Scientist: A loop isoleucine on the target, an XRE family transcriptional regulator from Hyphomicrobiales, offers its backbone to a strand of a 64-residue minibinder.

The target sequence is: MSVQYITTPAGETLAVLPKSEYEALIERLEDIVDLAAAADVLARINKGEEELIPAAVVKRIVDGESKVRVWREHRGMSVTALAKASGLSQAYVSQIENGARAARPDKRAAIAEALNLAVDDLF

The starting binder is: SMKFLIIIPKGPNDYFVVIIIEDEGGRRTVVMKVTREELLRILDEGIELAEQGNDVRVILRDKR

A model of the two together, with the target as the first chain:
Amino acid sequence: MSVQYITTPAGETLAVLPKSEYEALIERLEDIVDLAAAADVLARINKGEEELIPAAVVKRIVDGESKVRVWREHRGMSVTALAKASGLSQAYVSQIENGARAARPDKRAAIAEALNLAVDDLF
Amino acid sequence: SMKFLIIIPKGPNDYFVVIIIEDEGGRRTVVMKVTREELLRILDEGIELAEQGNDVRVILRDKR
């Protein structure tokens, strides 16, 4: 990595390097962060703290299906059952699943609790 | 044999994937950065392995 330093008229020192070297450095930092996150997940798996799900369920999410719908169906719940468990109307849950409505924070928490999920894993 | 997939989305077409393979010969780890289409193929392979009786488990971790 080749770095040059320049000083601005205000006396600030700036590091100057080729854009490609800057981008490579950022990518290496992101890799380190991602590996640390993976190690944390693995530690939680080893302690039995992570819910493992089938690849088919994950594929539906990656394929763009609603996370609420995918998780609801994985839990074996109907739209009506989720609505009842979360204290919401069936119409509200349906609108969240089909993308016609964005859930407000208190409703996100209610839905996540009904599905036994952390809010961040669902929303 | 057992396969664990840890999937960390980085963007709409950018995924960080760790595959951990545990078998009688030990543990092997594969780390890759893949597109959405590549990830879908990996998941398809995992589904086929599971249908053949292999233990395939997946974690999707959005917030890292």

Colleague: That is target I53, which lies between two helical patches. The structures and every shift in binding here are computed, and none is confirmed by measurement.

Scientist: Call the best design so far the template. Is the R61K variant, in binder strand 4, a stronger binder?

Colleague: Yes, it is predicted to be far stronger, and it becomes the template. Like arginine, lysine touches target V41, forms salt bridges with E50 and D121, and sits near the like-charged R44. It also packs against D121, while binder I6 and I8 gain contacts. Its smaller charged tip may fit this site better.

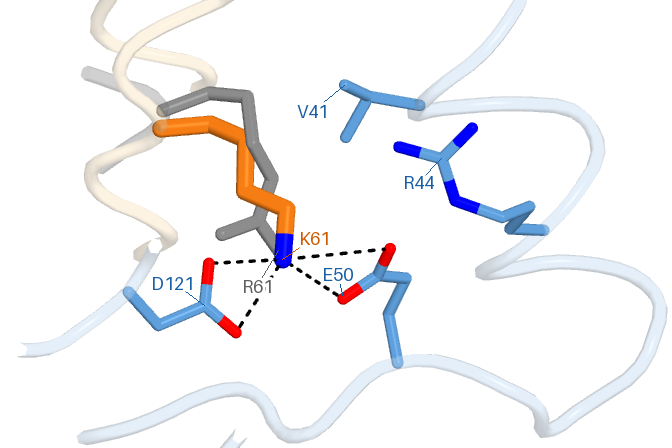
R61K beside target V41, R44, E50 and D121, with the old side chain gray, the new one orange and target residues blue. Only one of the repeated predictions is pictured each time, with dashes for its possible hydrogen bonds; the text goes by what most predictions agree on, which may be fewer bonds.

Scientist: Say whether I6R, in strand 1, raises binding.

Colleague: It doesn't; predicted binding falls sharply. Isoleucine rests against target A38, V41, L42 and I45, whereas the variant has no reliable placement. Burying a charge on that nonpolar surface is probably costly.

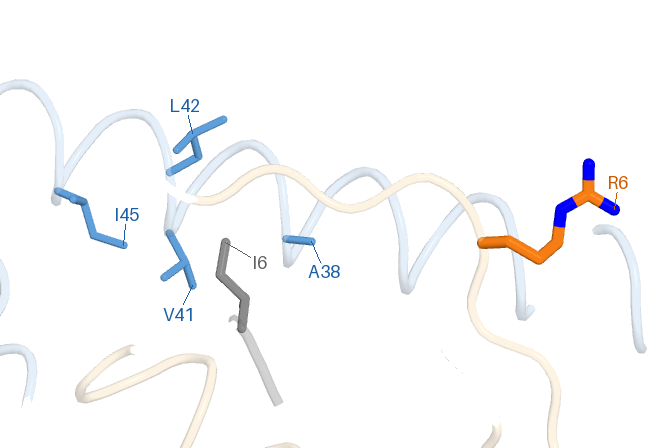
I6R overlaid on the template's pose, with target A38, V41, L42 and I45.

Scientist: Gain, loss or no change from V58L in strand 4?

Colleague: A large predicted loss. Binder V58 makes the backbone hydrogen bond to target I53 and nestles against the target's A55 and V58. With leucine, no dependable complex emerges. Valine favors strand geometry, and a longer side chain may push the backbones apart.

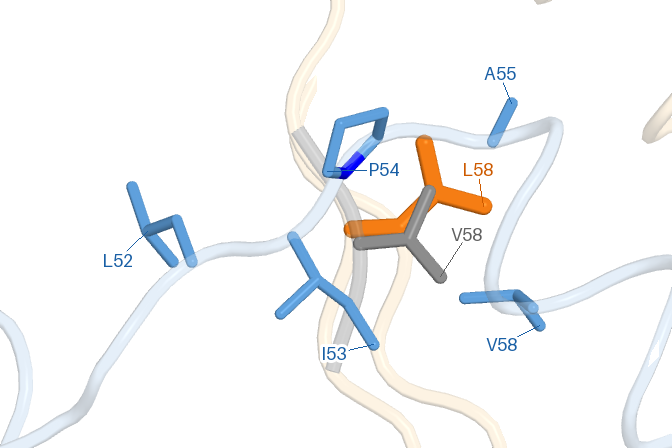
V58L with target L52, I53, P54, A55 and V58.

Scientist: Is the L40Y variant, in helix 1, a stronger binder?

Colleague: No, it is modelled as much weaker. Leucine lies against target K59 and V62, and tyrosine leaves the binding mode uncertain. Its ring may be too bulky between these helices.

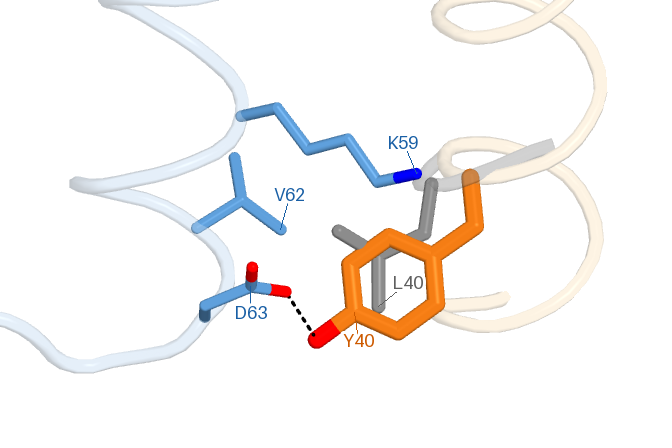
L40Y with target K59, V62 and D63.

Scientist: Say whether D44Y, one turn along, raises binding.

Colleague: It doesn't; it greatly lowers computed binding. Aspartate touches target K59 and forms a salt bridge with it, while the variant cannot be placed with confidence. Tyrosine lacks the negative charge, which likely matters here.

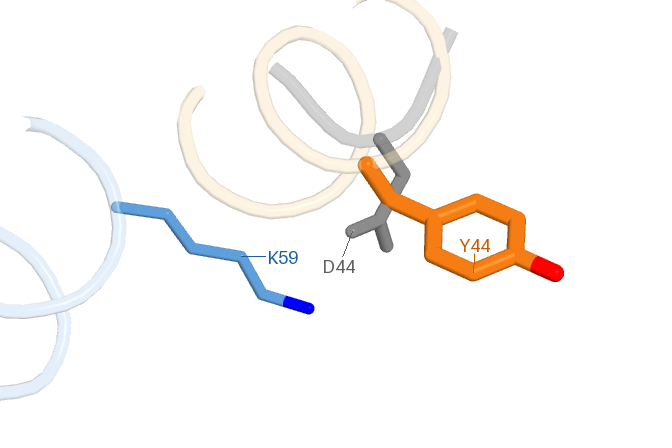
D44Y overlaid on the template's pose, with target K59.

Scientist: Gain, loss or no change from Y15M in strand 2?

Colleague: A large loss is predicted. Tyrosine only grazes target V62, yet methionine leaves the complex unresolved. So slight a contact doesn't explain the result.

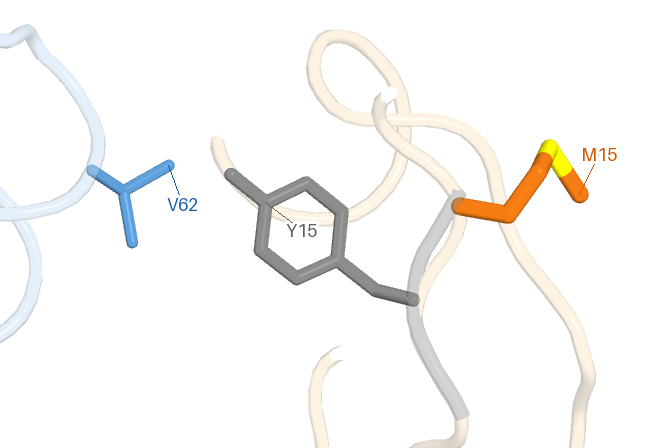
Y15M overlaid on the template's pose, with target V62.

Scientist: Does I8V, in strand 1, make a stronger binder?

Colleague: No, it is expected to be far weaker. Isoleucine covers target A37 and A38, and the variant finds no convincing position. Valine is just one carbon smaller, but reach may matter against such short side chains.

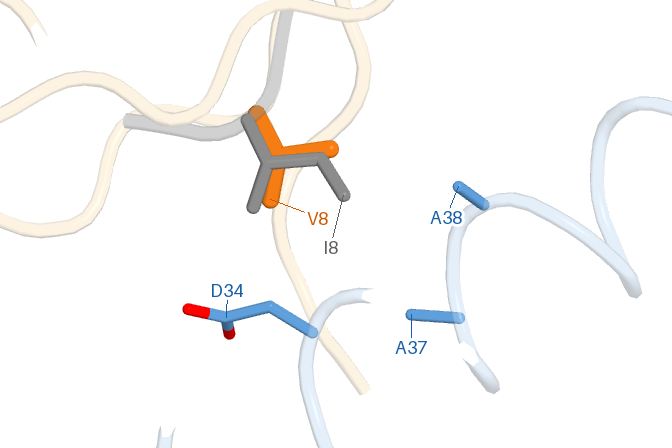
I8V with target D34, A37 and A38.

Scientist: Say whether I47G, in helix 1, raises binding.

Colleague: It doesn't; modelled binding drops steeply. Isoleucine sits on target A55 and A56, while glycine merely brushes A55. Elsewhere, binder I6 loses a contact, I8 shifts partners and V18 gains one. Glycine probably both leaves a gap and loosens the helix.

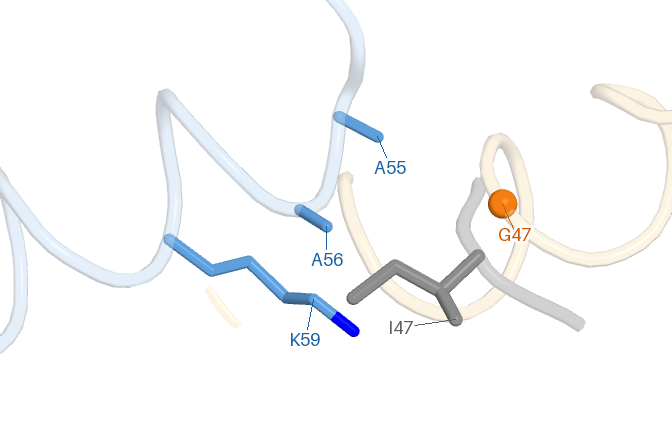
I47G with target A55, A56 and K59.

Scientist: Gain, loss or no change from I59N in strand 4?

Colleague: A large computed loss. Isoleucine fits among target V41, E50 and L52, and asparagine gives no trustworthy arrangement. A polar amide presumably suits this largely greasy spot poorly.

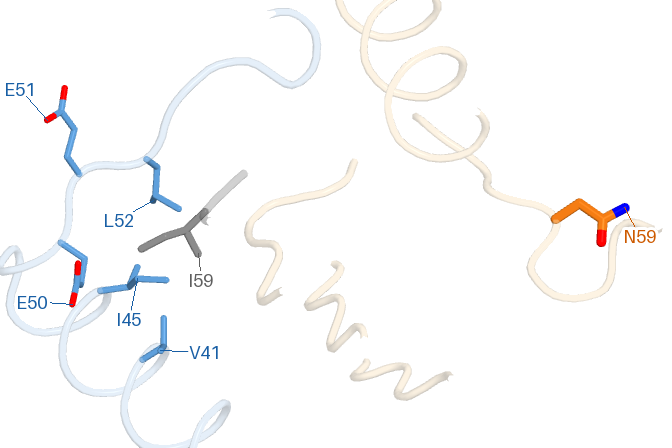
I59N overlaid on the template's pose, with target V41, I45, E50, E51 and L52.

Scientist: Is the V31S variant, in strand 3, a stronger binder?

Colleague: Yes, it is predicted to be stronger, and the swap joins R61K in the template. Valine leans on target L35, which serine hardly reaches. That contact seems dispensable, though weakening it doesn't explain the gain.

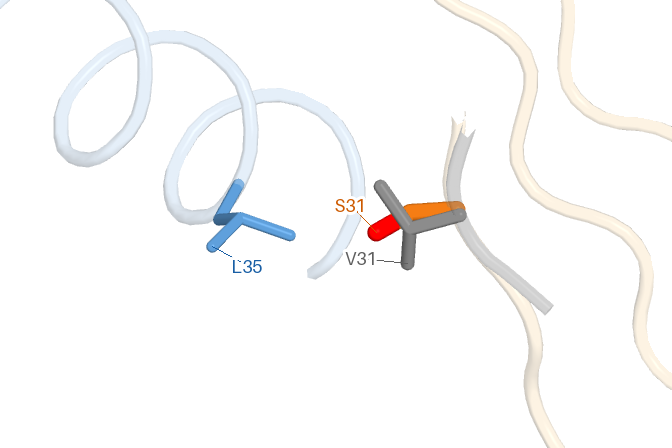
V31S with target L35.

Scientist: Say whether V58D raises binding.

Colleague: It doesn't; predicted binding is far lower. Valine's snug position against target A55 and V58 gives way to an uncertain complex. Aspartate would bury a charge beside the backbone pairing. Taken with leucine's result, this suggests that both shape and nonpolar character count.

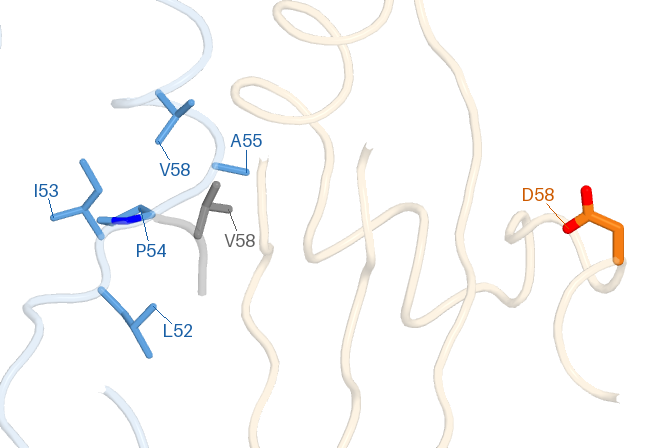
V58D overlaid on the template's pose, with target L52, I53, P54, A55 and V58.

Scientist: Gain, loss or no change from I59M?

Colleague: A predicted loss. Methionine keeps target E50 but trades V41 and L52 for I45. Binder I6 and K61 each lose a packing contact, although D62 gains a salt bridge to target K67. Since asparagine also loses, the position seems to prefer a compact, branched hydrophobe.

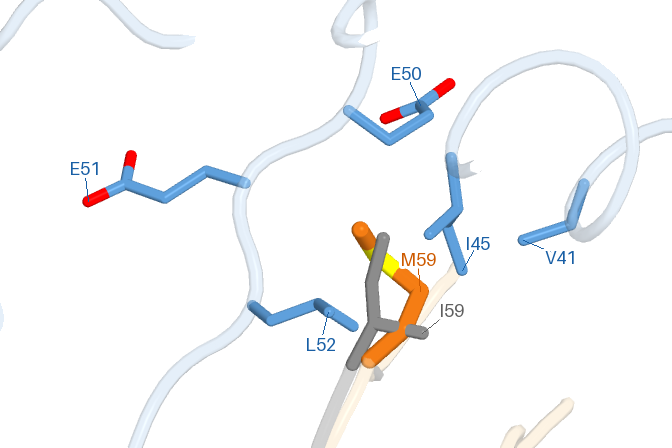
I59M with target V41, I45, E50, E51 and L52.

Scientist: Is the I6L variant a stronger binder?

Colleague: No, it is computed to be much weaker. In this template, isoleucine meets target V41, L42 and I45, whereas leucine meets A38 and V41. Binder I8 also loses target A37 and A38. Moving the side chain's branch point apparently disturbs how the strand lies, so being nonpolar isn't enough.

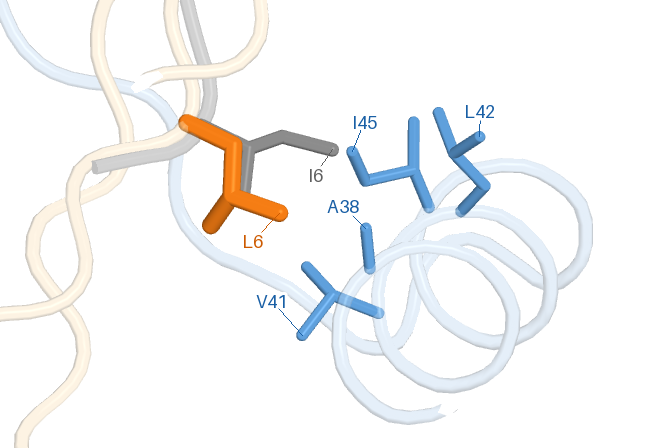
I6L with target A38, V41, L42 and I45.

Scientist: Say whether P9L, in strand 1, raises binding.

Colleague: It does in the prediction, and this variant becomes the template. Proline has no consistent target contact, but leucine reaches target D34, A37 and A38. Binder L5 picks up target I45 and L52, and binder I7 picks up target V41, while binder F4 and I6 lose contacts. Neighboring side chains on a strand point opposite ways, so this suggests the strand shifts register once proline's backbone constraint is gone.

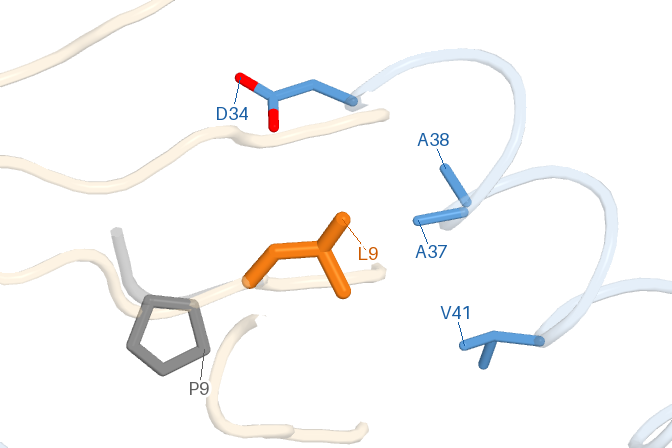
P9L with the old binder overlaid on the new pose, beside target D34, A37, A38 and V41.

Scientist: Gain, loss or no change from F16Y in strand 2?

Colleague: Essentially no predicted change, so the template keeps phenylalanine. Both rings contact target D34 and L35. Tyrosine adds A38, while binder R36 loses its salt bridge to target D63, and these changes may offset each other.

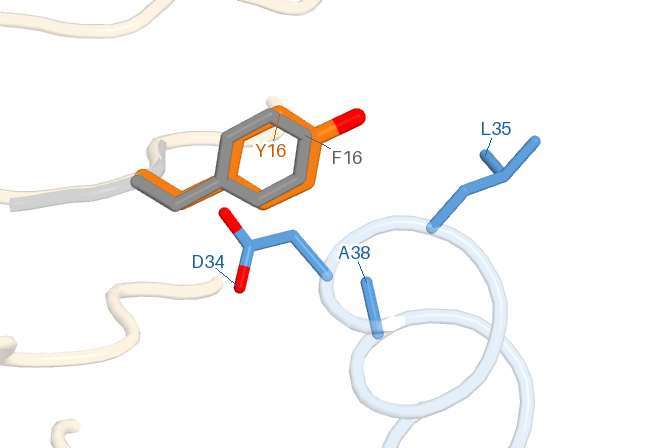
F16Y with target D34, L35 and A38.

Scientist: Is the L5W variant, in strand 1, a stronger binder?

Colleague: No, it is expected to bind about as well, and leucine stays. Leucine touches target I45 and L52, whereas tryptophan touches L42. The larger ring seems to exchange one nonpolar patch for another.

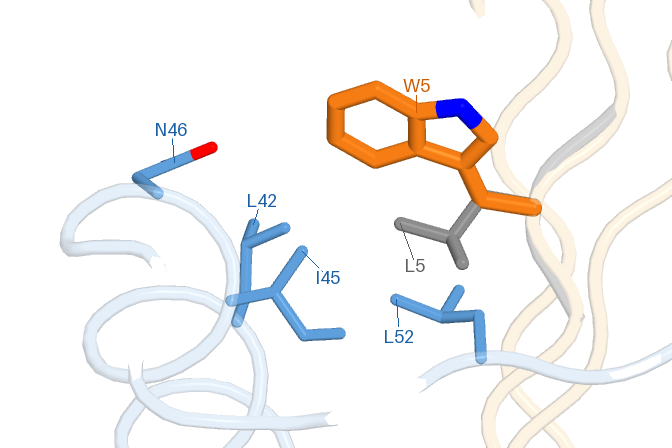
L5W with target L42, I45, N46 and L52.

Scientist: Which design ranks best overall?

Colleague: The one carrying R61K, V31S and P9L, which is predicted to bind far better than the start.

Its sequence is: SMKFLIIILKGPNDYFVVIIIEDEGGRRTVSMKVTREELLRILDEGIELAEQGNDVRVILKDKR

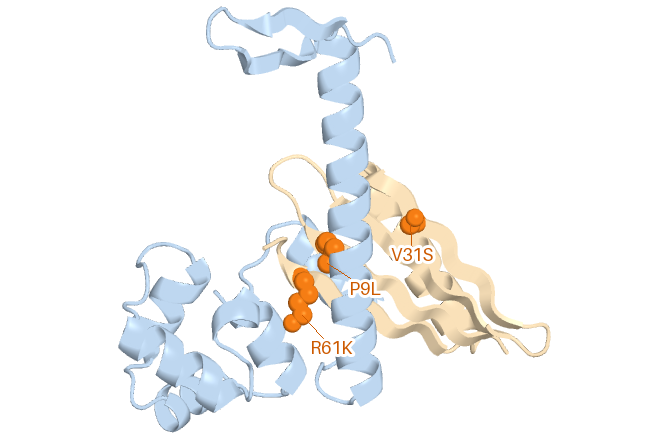
The whole final complex, with the target pale blue, the binder pale orange and side chains that differ from the start as orange spheres.

Scientist: So what does this target want from a binder?

Colleague: The predictions favor a strand paired with target I53, carrying compact, branched hydrophobes at binder V58 and I59. Along the target helix from D34 to I45, they favor nonpolar side chains at binder 5, 7 and 9, with either phenylalanine or tyrosine at 16. Against target A55 through V62, aliphatic binder residues L40, L43 and I47 supply much of the packing. Complementary charges flank these patches, with binder D44 facing target K59, and lysine preferred to arginine at binder 61, facing target E50 and D121. Serine is preferred to valine at binder 31.

They disfavor charged or polar groups in the central nonpolar contacts, tyrosine at binder 40 or 44, glycine at 47, methionine at 15 and proline at 9. Even conservative swaps such as V58L, or I6L and I8V while P9 is present, bring large predicted losses, so side-chain shape appears to matter alongside hydrophobicity.